Client: Here is the target, a putative Se/S carrier protein-like domain-containing protein from Mahella: MMDRVVVVRSRQQAFALENYLFSRGIKAAIASTPVGLGKGCSLSLWFYAKDTSLVASAIKALGIEIIGIYQKDNLNRWFKVSY

And here is the starting antibody Fv: VH: EVKLEESGGGLVQPGGSMKLSCAASGFTFSTNLFDWVRQSPEKGLEWVAEIGPSDSDVAIHYAESVKGRFTVSRDDSKSSVYLQMNSLRAEDTGIYYCSGDVIEYWGQGTLVTVSA VL: QVVLTQSPGIMSASPGEKVTITCSASSSVAVVYWFQQKPGTSPKLWIYSTRYLASGVPARFRGSGSGTSYSLTISRMEAEDAATYYCQQNYKLPITFGGGTKLEIK

A model of the two together, with the target as the first chain:
Amino acid sequence: MMDRVVVVRSRQQAFALENYLFSRGIKAAIASTPVGLGKGCSLSLWFYAKDTSLVASAIKALGIEIIGIYQKDNLNRWFKVSY
Amino acid sequence: EVKLEESGGGLVQPGGSMKLSCAASGFTFSTNLFDWVRQSPEKGLEWVAEIGPSDSDVAIHYAESVKGRFTVSRDDSKSSVYLQMNSLRAEDTGIYYCSGDVIEYWGQGTLVTVSA
Amino acid sequence: QVVLTQSPGIMSASPGEKVTITCSASSSVAVVYWFQQKPGTSPKLWIYSTRYLASGVPARFRGSGSGTSYSLTISRMEAEDAATYYCQQNYKLPITFGGGTKLEIK
Repeated sequence: MMDRVVVVRSRQQAFALENYLFSRGIKAAIASTPVGLGKGCSLSLWFYAKDTSLVASAIKALGIEIIGIYQKDNLNRWFKVSY
Repeated sequence: EVKLEESGGGLVQPGGSMKLSCAASGFTFSTNLFDWVRQSPEKGLEWVAEIGPSDSDVAIHYAESVKGRFTVSRDDSKSSVYLQMNSLRAEDTGIYYCSGDVIEYWGQGTLVTVSA
Repeated sequence: QVVLTQSPGIMSASPGEKVTITCSASSSVAVVYWFQQKPGTSPKLWIYSTRYLASGVPARFRGSGSGTSYSLTISRMEAEDAATYYCQQNYKLPITFGGGTKLEIK
């Protein structure tokens, strides 16, 4: 289950991240931004927490200024994580 | 202070083998992605291989020209990246650079010469 | 693979001249990187993510572009800017580089 999300500023950012990760064989999906995280784009990049360092590399490689990376806790609340 | 230092280059005959090393310091090694890039007068800068962060699903990718002959690996306990080169050909001659933090930092390079 | 074509391959410029080097991609890339290399040294990151200057790069340098068309501009050529400049994309594997533009001072 994908339990982390990159909240981006535009659809183009989400698609760029997905393509970068896809080229490298990393599973990620574009889906709705979780309710309550929304100061960015309504679409976000969802991924597995174990791939966070590679996702961070993608963000750096593409020069993307994101809103943040968030993880769901065991109470179904979202919190910002460092990357 | 980020530092990358390549070593292990030299003269080798066609069909031979060689292992390059890249020692890294100044950043958290396990979260970093590394690339090998080579340079020759004939081909310019040419990407060779990439190895993903070791705290992720490690993704390894090769340029088509080296696939099956080269193997990239990493050893977190030594903060090092390696390039094992087998079945070397004259066209593999060049300066081999290790780069880190998404091709931001480059080492000084190590020369590999494949000549009879 | 994405082919990056740089133009021109070689050029000369007098001190104070405006210099423009172009990088054309065979398919859309999100960003390009630019590297400067002087003889006997490794490439240095010069411009990242299309338009941001790397640390220590003089303000006379500028990067721009999107999609398939990118450029590096020097507003006023200085002697120290004589070098070879490479563009690079890492958006899609394989990572690819342009063939380089050798910039010489007149």

Where does it sit?

Consultant: On a largely helical surface. I mark binder residues HC or LC for heavy or light chain and leave target residues unprefixed, numbering each chain sequentially. HC E50 forms a salt bridge with R24, HC D57 with K50, and HC D101 and HC E104 with K60, while the light chain covers A16, A61 and L62. All structures and outcomes here are computed predictions, not measurements.

Client: HC P53, in CDR-H2, rests against S53 and L54. In your opinion, does HC P53N push predicted affinity up or down?

Consultant: Far down. No reliable pose emerges, so there are no new contacts to read. Asparagine may fail to preserve the loop shape or packing that proline provides.

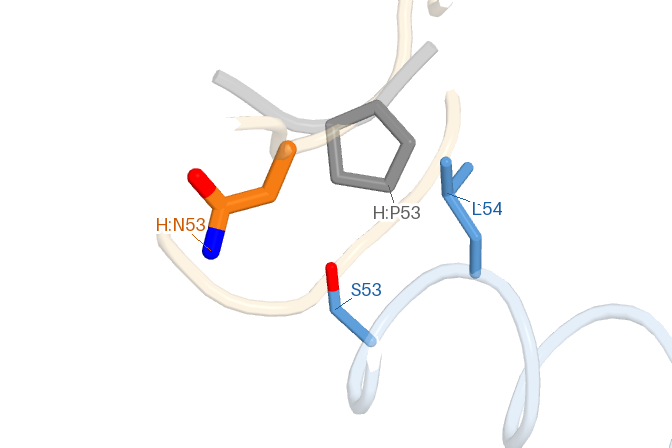
HC P53N beside S53 and L54, with the old side chain gray, the new one orange and target residues blue. Here and below, any dashes link polar atoms that lie close in one sampled model; the description keeps to bonds found in a majority of the models.

Client: In CDR-L3, LC Y91 lies against A16, N19 and L62 and hydrogen-bonds to N19, while LC I95 grazes R24. Will LC Y91L/I95R let the binder engage more strongly?

Consultant: No, much less strongly in the prediction, with no dependable pose. Losing the aromatic ring could hurt, as could placing a positive charge near R24.

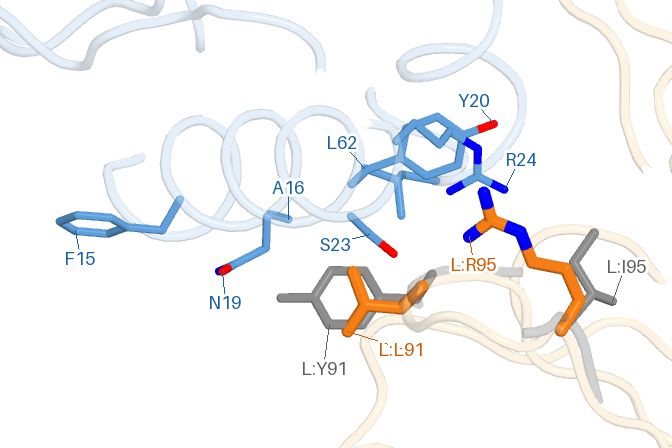
LC Y91L/I95R laid onto the parent's pose, near A16, N19, R24 and L62.

Client: HC L33, in CDR-H1, brushes Y20, L54 and S57. Could HC L33S, with LC I95K beside R24, give a tighter hold?

Consultant: No, a far looser hold is expected, and the pose is uncertain. Repulsion between lysine and R24 is plausible, but neither change is isolated.

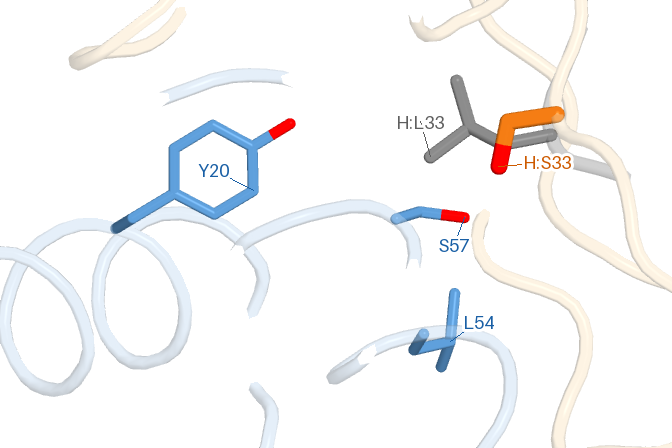
HC L33S with Y20, L54 and S57.

Client: The backbone of LC N90, in CDR-L3, hydrogen-bonds to R24. How does LC N90L alter the interaction?

Consultant: The modelled interaction is enhanced, and this becomes the parent sequence. Leucine keeps the backbone bond and adds packing against Y20 and A61, whose ring and methyl group probably suit a nonpolar neighbor.

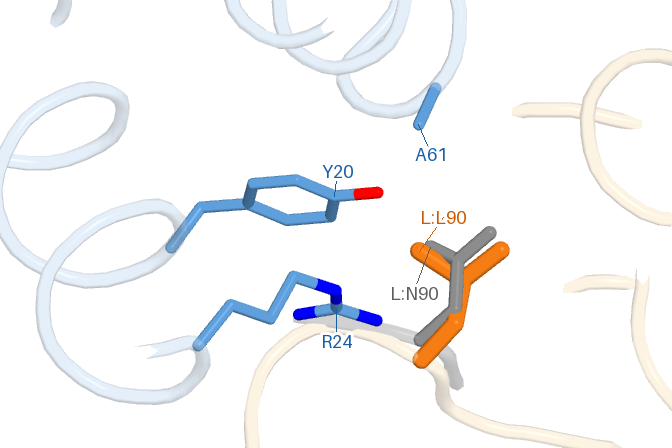
LC N90L with Y20, R24 and A61.

Client: HC E50 in CDR-H2 pairs with R24. LC L93 in CDR-L3 leans on that arginine, and its backbone bonds to S23. After HC E50T and LC L93K, does the binder attach better?

Consultant: No, it is predicted to attach far less well, without a trustworthy pose. Removing an acid and adding a base likely makes the surroundings of R24 unfavorable.

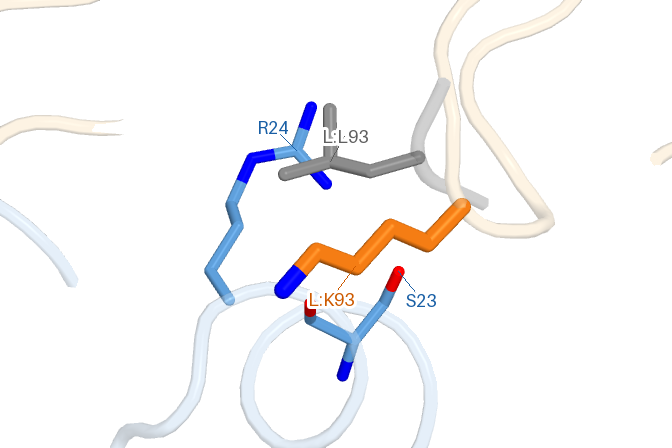
LC L93K laid onto the parent's pose, beside S23 and R24.

Client: Taking that same leucine beside S23 and R24, does LC L93F alone move affinity up or down?

Consultant: Sharply down, by the prediction. Phenylalanine still meets R24, but the S23 bond disappears. Although LC Y33 gains packing on A61, HC H61 loses its bond to the R24 backbone and LC L90 leaves Y20. The bulkier ring may displace its neighbors.

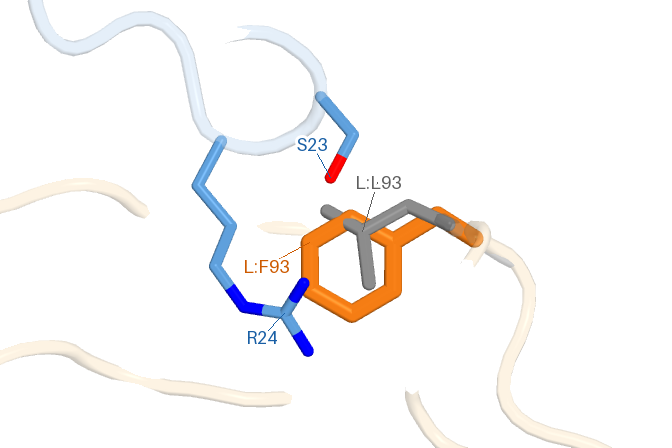
LC L93F with S23 and R24.

Client: HC D55 in CDR-H2 hydrogen-bonds to S53, while HC I103 in CDR-H3 has no lasting target contact. Will HC D55S/I103S strengthen engagement?

Consultant: Yes, predicted engagement is stronger, and both enter the parent sequence. HC S55 bonds to the K50 backbone, and HC S56 now bonds to that backbone and D51. The HC D57 salt bridge goes, as does LC L90's packing on Y20 and A61. Removing an acid near D51 may let the loop settle, though either change could contribute.

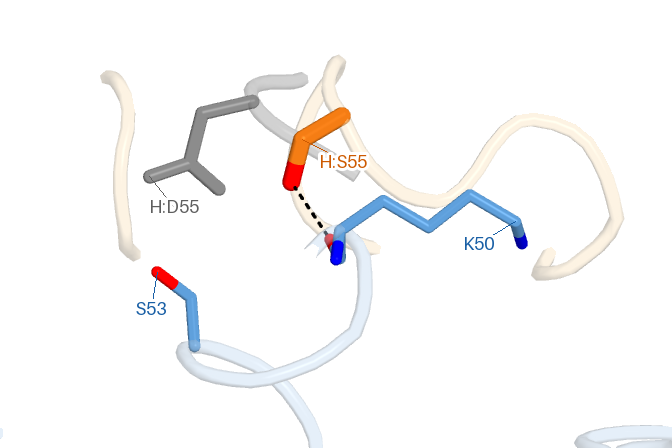
HC D55S with K50 and S53.

Client: HC P53 covers S53 and L54. LC Y91 now contacts A16, N19, Y20, R24 and L62. Could HC P53G with LC Y91F tighten the hold?

Consultant: No, the computed hold is much looser, in a different pose. Glycine just reaches V35, while phenylalanine lies against Q12 and F15 and bonds to Q12 through its backbone. Added loop flexibility or the missing hydroxyl might undermine the original placement.

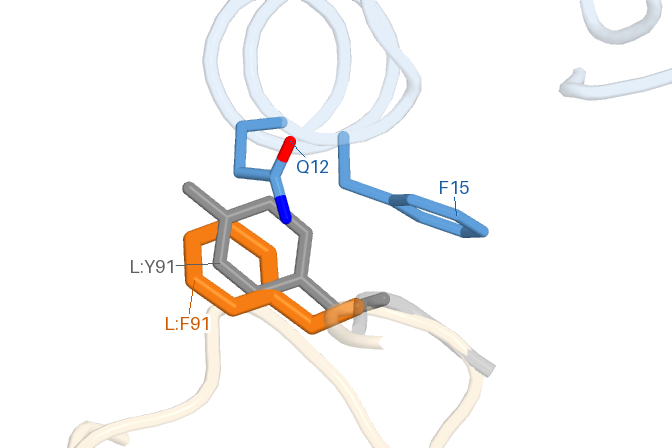
LC Y91F near Q12 and F15, with the old binder laid onto the new pose.

Client: HC S55 bonds to the K50 backbone, LC L90's backbone bonds to R24, and HC S103 has no regular partner. What does HC S55D/S103P with LC L90N do to the interaction?

Consultant: It is greatly diminished in the model. Aspartate returns to S53 and asparagine keeps the R24 bond, but HC S56 loses both its hydrogen bonds. Reversing two earlier changes probably costs something, and proline may also distort CDR-H3.

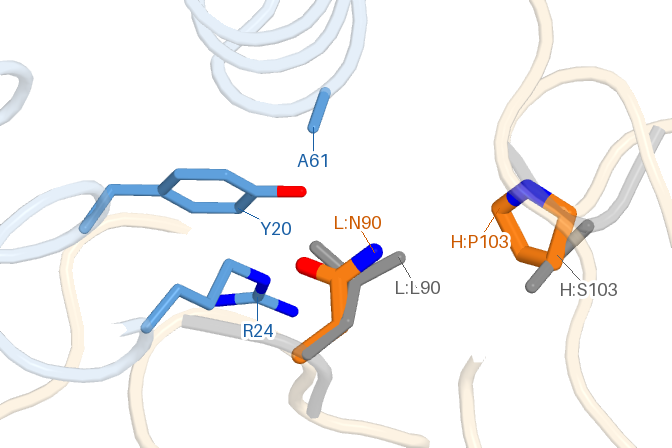
LC L90N and HC S103P with Y20, R24 and A61.

Client: HC V58, in CDR-H2, lightly touches R24, G25 and I26. Does the binder attach better after HC V58E?

Consultant: No, predicted attachment is much poorer. The pose shifts and glutamate finds no consistent partner. Perhaps this parent sequence cannot accommodate the charge there.

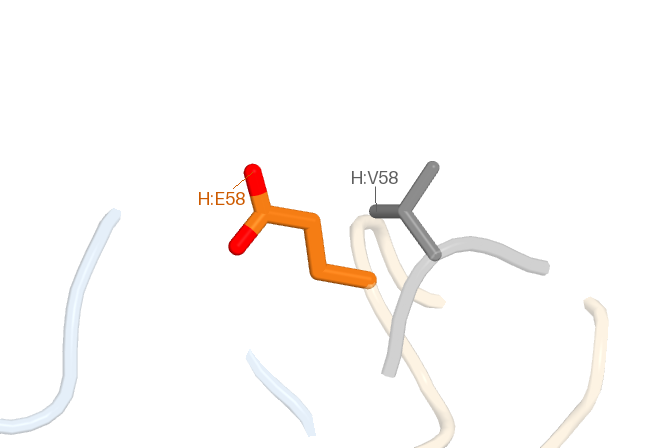
HC V58E with the old binder laid onto the new pose, and no target residue near enough to draw.

Client: HC L33 skims S57, HC V58 skims R24 through I26, and LC Y52 in CDR-L2 skims G63. Does HC L33S/V58E with LC Y52N send affinity up or down?

Consultant: Up, in the prediction, and all three join the parent sequence. Glutamate now lies against I26 and forms a salt bridge with K50, despite nearby D51. HC S33 grazes L54, and LC N52 makes no stable contact. Since HC V58E alone does badly, one or both smaller residues may allow a pose that suits it, though the contacts don't show how.

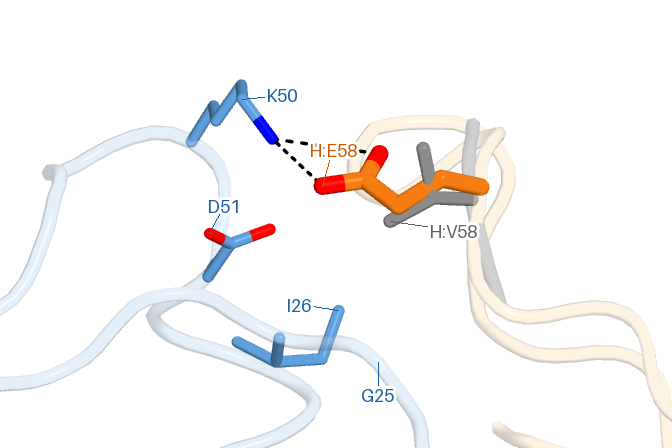
HC V58E with G25, I26, K50 and D51.

Client: HC P53 sits on S53 and L54, HC E58 meets I26 and K50, and LC A30 in CDR-L1 brushes L62. Will HC P53Q/E58N with LC A30Y engage the target more strongly?

Consultant: No, about as strongly as modelled, so the parent sequence stays. Glutamine keeps the packing and bonds to S57 and the S53 backbone. Tyrosine reaches Q12, A16, L62 and I64, but asparagine gives up I26 and K50. Gains and losses may cancel.

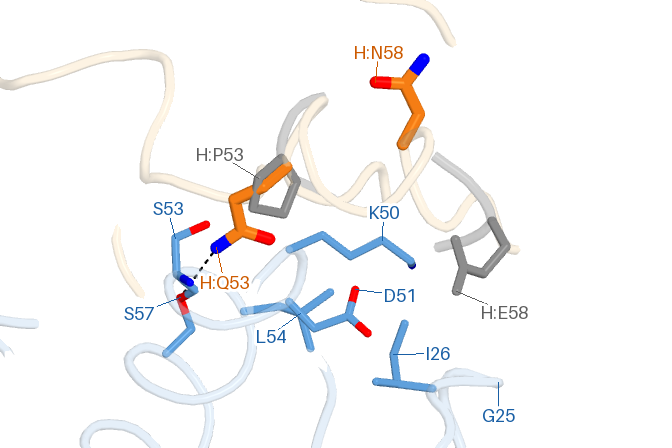
HC P53Q/E58N with I26, K50, S53, L54 and S57.

Client: HC S56, in CDR-H2, hydrogen-bonds to D51. Could HC S56N give a tighter hold?

Consultant: No, a looser one is predicted. Asparagine keeps that bond and adds contact with L54, but HC E58 comes off I26. The larger side chain may nudge the loop out of position.

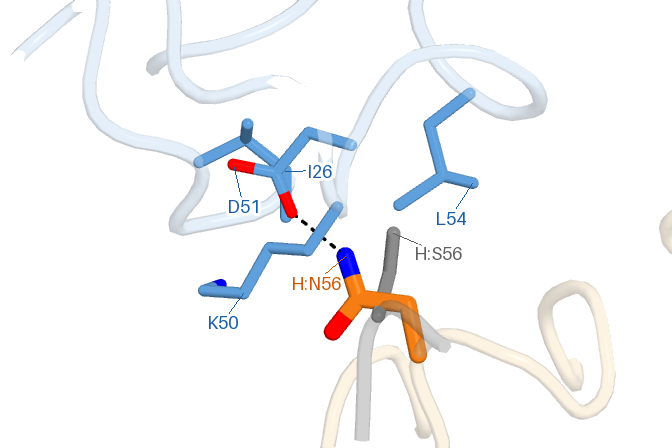
HC S56N with I26, K50, D51 and L54.

Client: LC I95 makes only glancing contact with R24. State how LC I95A alters the interaction.

Consultant: The computed interaction is greatly diminished. Alanine has no persistent target contact. HC S56 gains L54, while HC E58 moves away from I26 and D51. These shifts in the other chain suggest that isoleucine supports the shape of the binding surface.

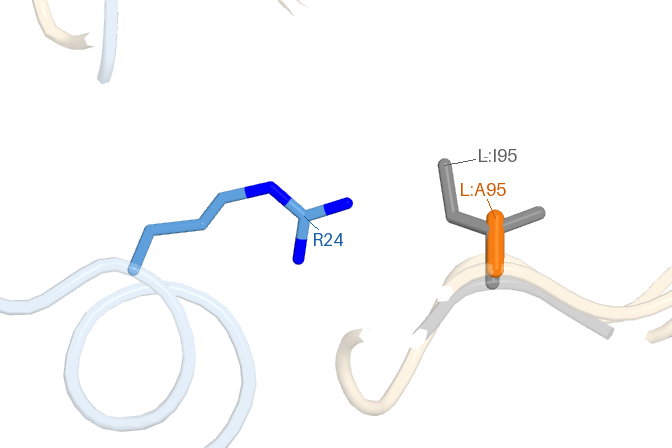
LC I95A beside R24.

Client: HC V102 in CDR-H3 fits against S57, K60 and A61. LC Y33 in CDR-L1 touches A61 and bonds to its backbone. After HC V102I and LC Y33F, is attachment better?

Consultant: No, the binder is expected to attach less well. Isoleucine keeps S57 and A61 but loses K60. Phenylalanine retains the packing but lacks the hydroxyl for the hydrogen bond. Either loss could be responsible.

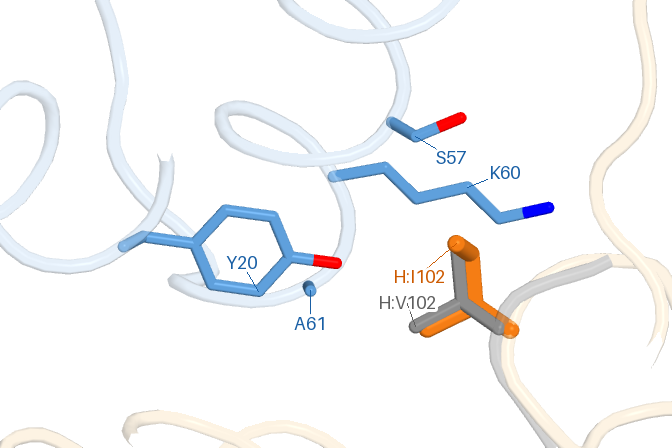
HC V102I with Y20, S57, K60 and A61.

Client: LC L90's backbone bonds to R24, and LC Y91 spans A16, N19, Y20 and L62. Would you expect LC L90Q/Y91M to push affinity up or down?

Consultant: Predicted affinity falls steeply, and no convincing pose remains. Flexible methionine probably replaces neither tyrosine's flat ring nor its bond to N19, though glutamine may share the blame.

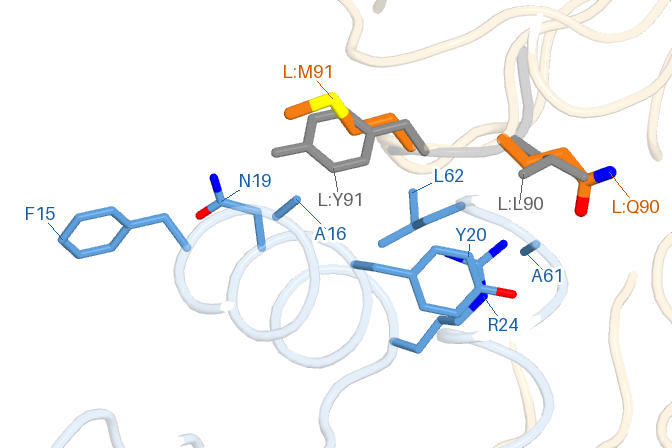
LC L90Q/Y91M laid onto the parent's pose, near N19, Y20, R24 and L62.

Client: HC E104 in CDR-H3 pairs with K60, while LC L90 bonds to R24 and LC I95 grazes it. Will HC E104Y with LC L90Y/I95P make engagement stronger?

Consultant: No, far weaker in the model. HC Y104 rests on K60 without a salt bridge, LC Y90 keeps the backbone bond and presses on Y20 and R24, and proline loses touch with the target. Packing elsewhere is both gained and lost. The added rings apparently cannot offset losing the acid, the isoleucine, or both.

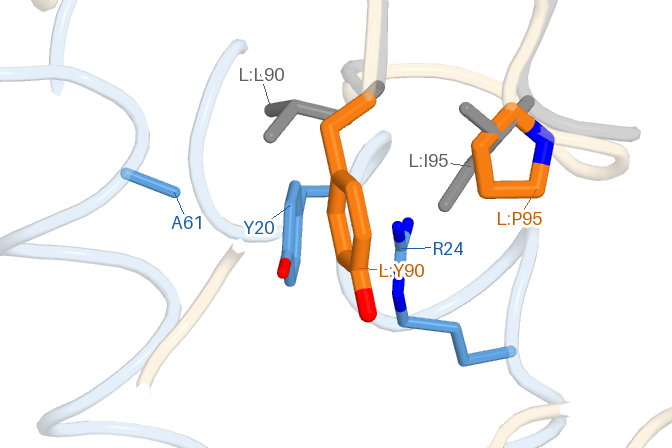
LC L90Y/I95P with Y20, R24 and A61.

Client: HC T31, in CDR-H1, lies against S53. Could HC T31I tighten the hold?

Consultant: No, the predicted hold stays similar, and the change is not kept. Isoleucine only brushes S53, HC S56 gains L54, and HC E58 loses I26 and K50 but also escapes D51. That relief may help balance the losses.

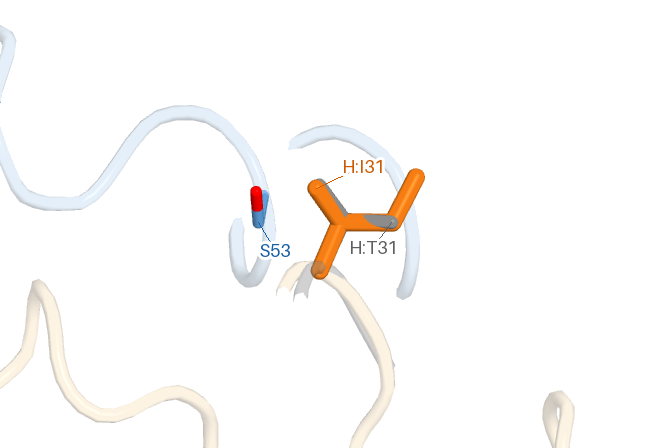
HC T31I beside S53.

Client: Which design comes out best overall?

Consultant: The one carrying HC L33S/D55S/V58E/I103S and LC Y52N/N90L. It has a confidently modelled interface and is predicted to bind far better than the start: VH: EVKLEESGGGLVQPGGSMKLSCAASGFTFSTNSFDWVRQSPEKGLEWVAEIGPSSSDEAIHYAESVKGRFTVSRDDSKSSVYLQMNSLRAEDTGIYYCSGDVSEYWGQGTLVTVSA VL: QVVLTQSPGIMSASPGEKVTITCSASSSVAVVYWFQQKPGTSPKLWIYSTRNLASGVPARFRGSGSGTSYSLTISRMEAEDAATYYCQQLYKLPITFGGGTKLEIK

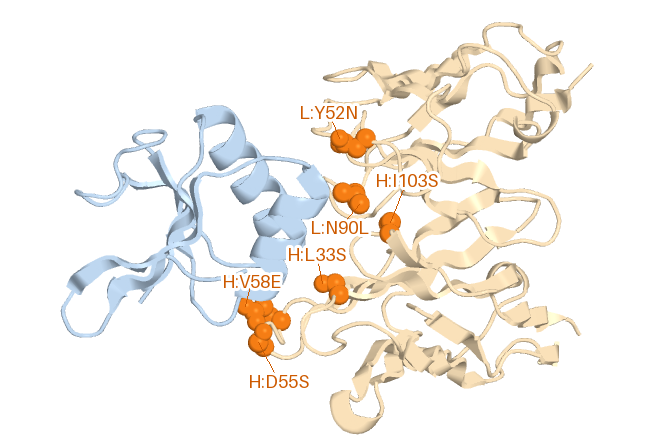
The whole final complex, with the target pale blue, the binder pale orange and side chains that differ from the start as orange spheres.

Client: So what does this target want from a binder?

Consultant: The predictions favor acids facing its basic residues: HC E50 at R24, HC D101 and HC E104 at K60, and HC E58 at K50. That last pairing appears only in company with HC L33S and LC Y52N. Near K50 and D51, they favor small hydrogen-bonding serines at HC 55 and HC 56.

On the helices, they favor tyrosines that both pack and hydrogen-bond, LC Y91 at N19 and LC Y33 at A61, alongside compact HC V102 and HC P53. Around R24, they favor HC H61 and aliphatic side chains at LC 90, LC 93 and LC 95, even though LC I95 hardly meets the target.

As single changes, they disfavor asparagine at HC 53 or HC 56, phenylalanine at LC 93, alanine at LC 95 and unaccompanied HC V58E, although glutamine at HC 53 is tolerated in one combination. Less certainly, because the changes come in groups, they argue against adding positive charge near R24, removing the acids at HC 50 or HC 104, or replacing either hydrogen-bonding tyrosine.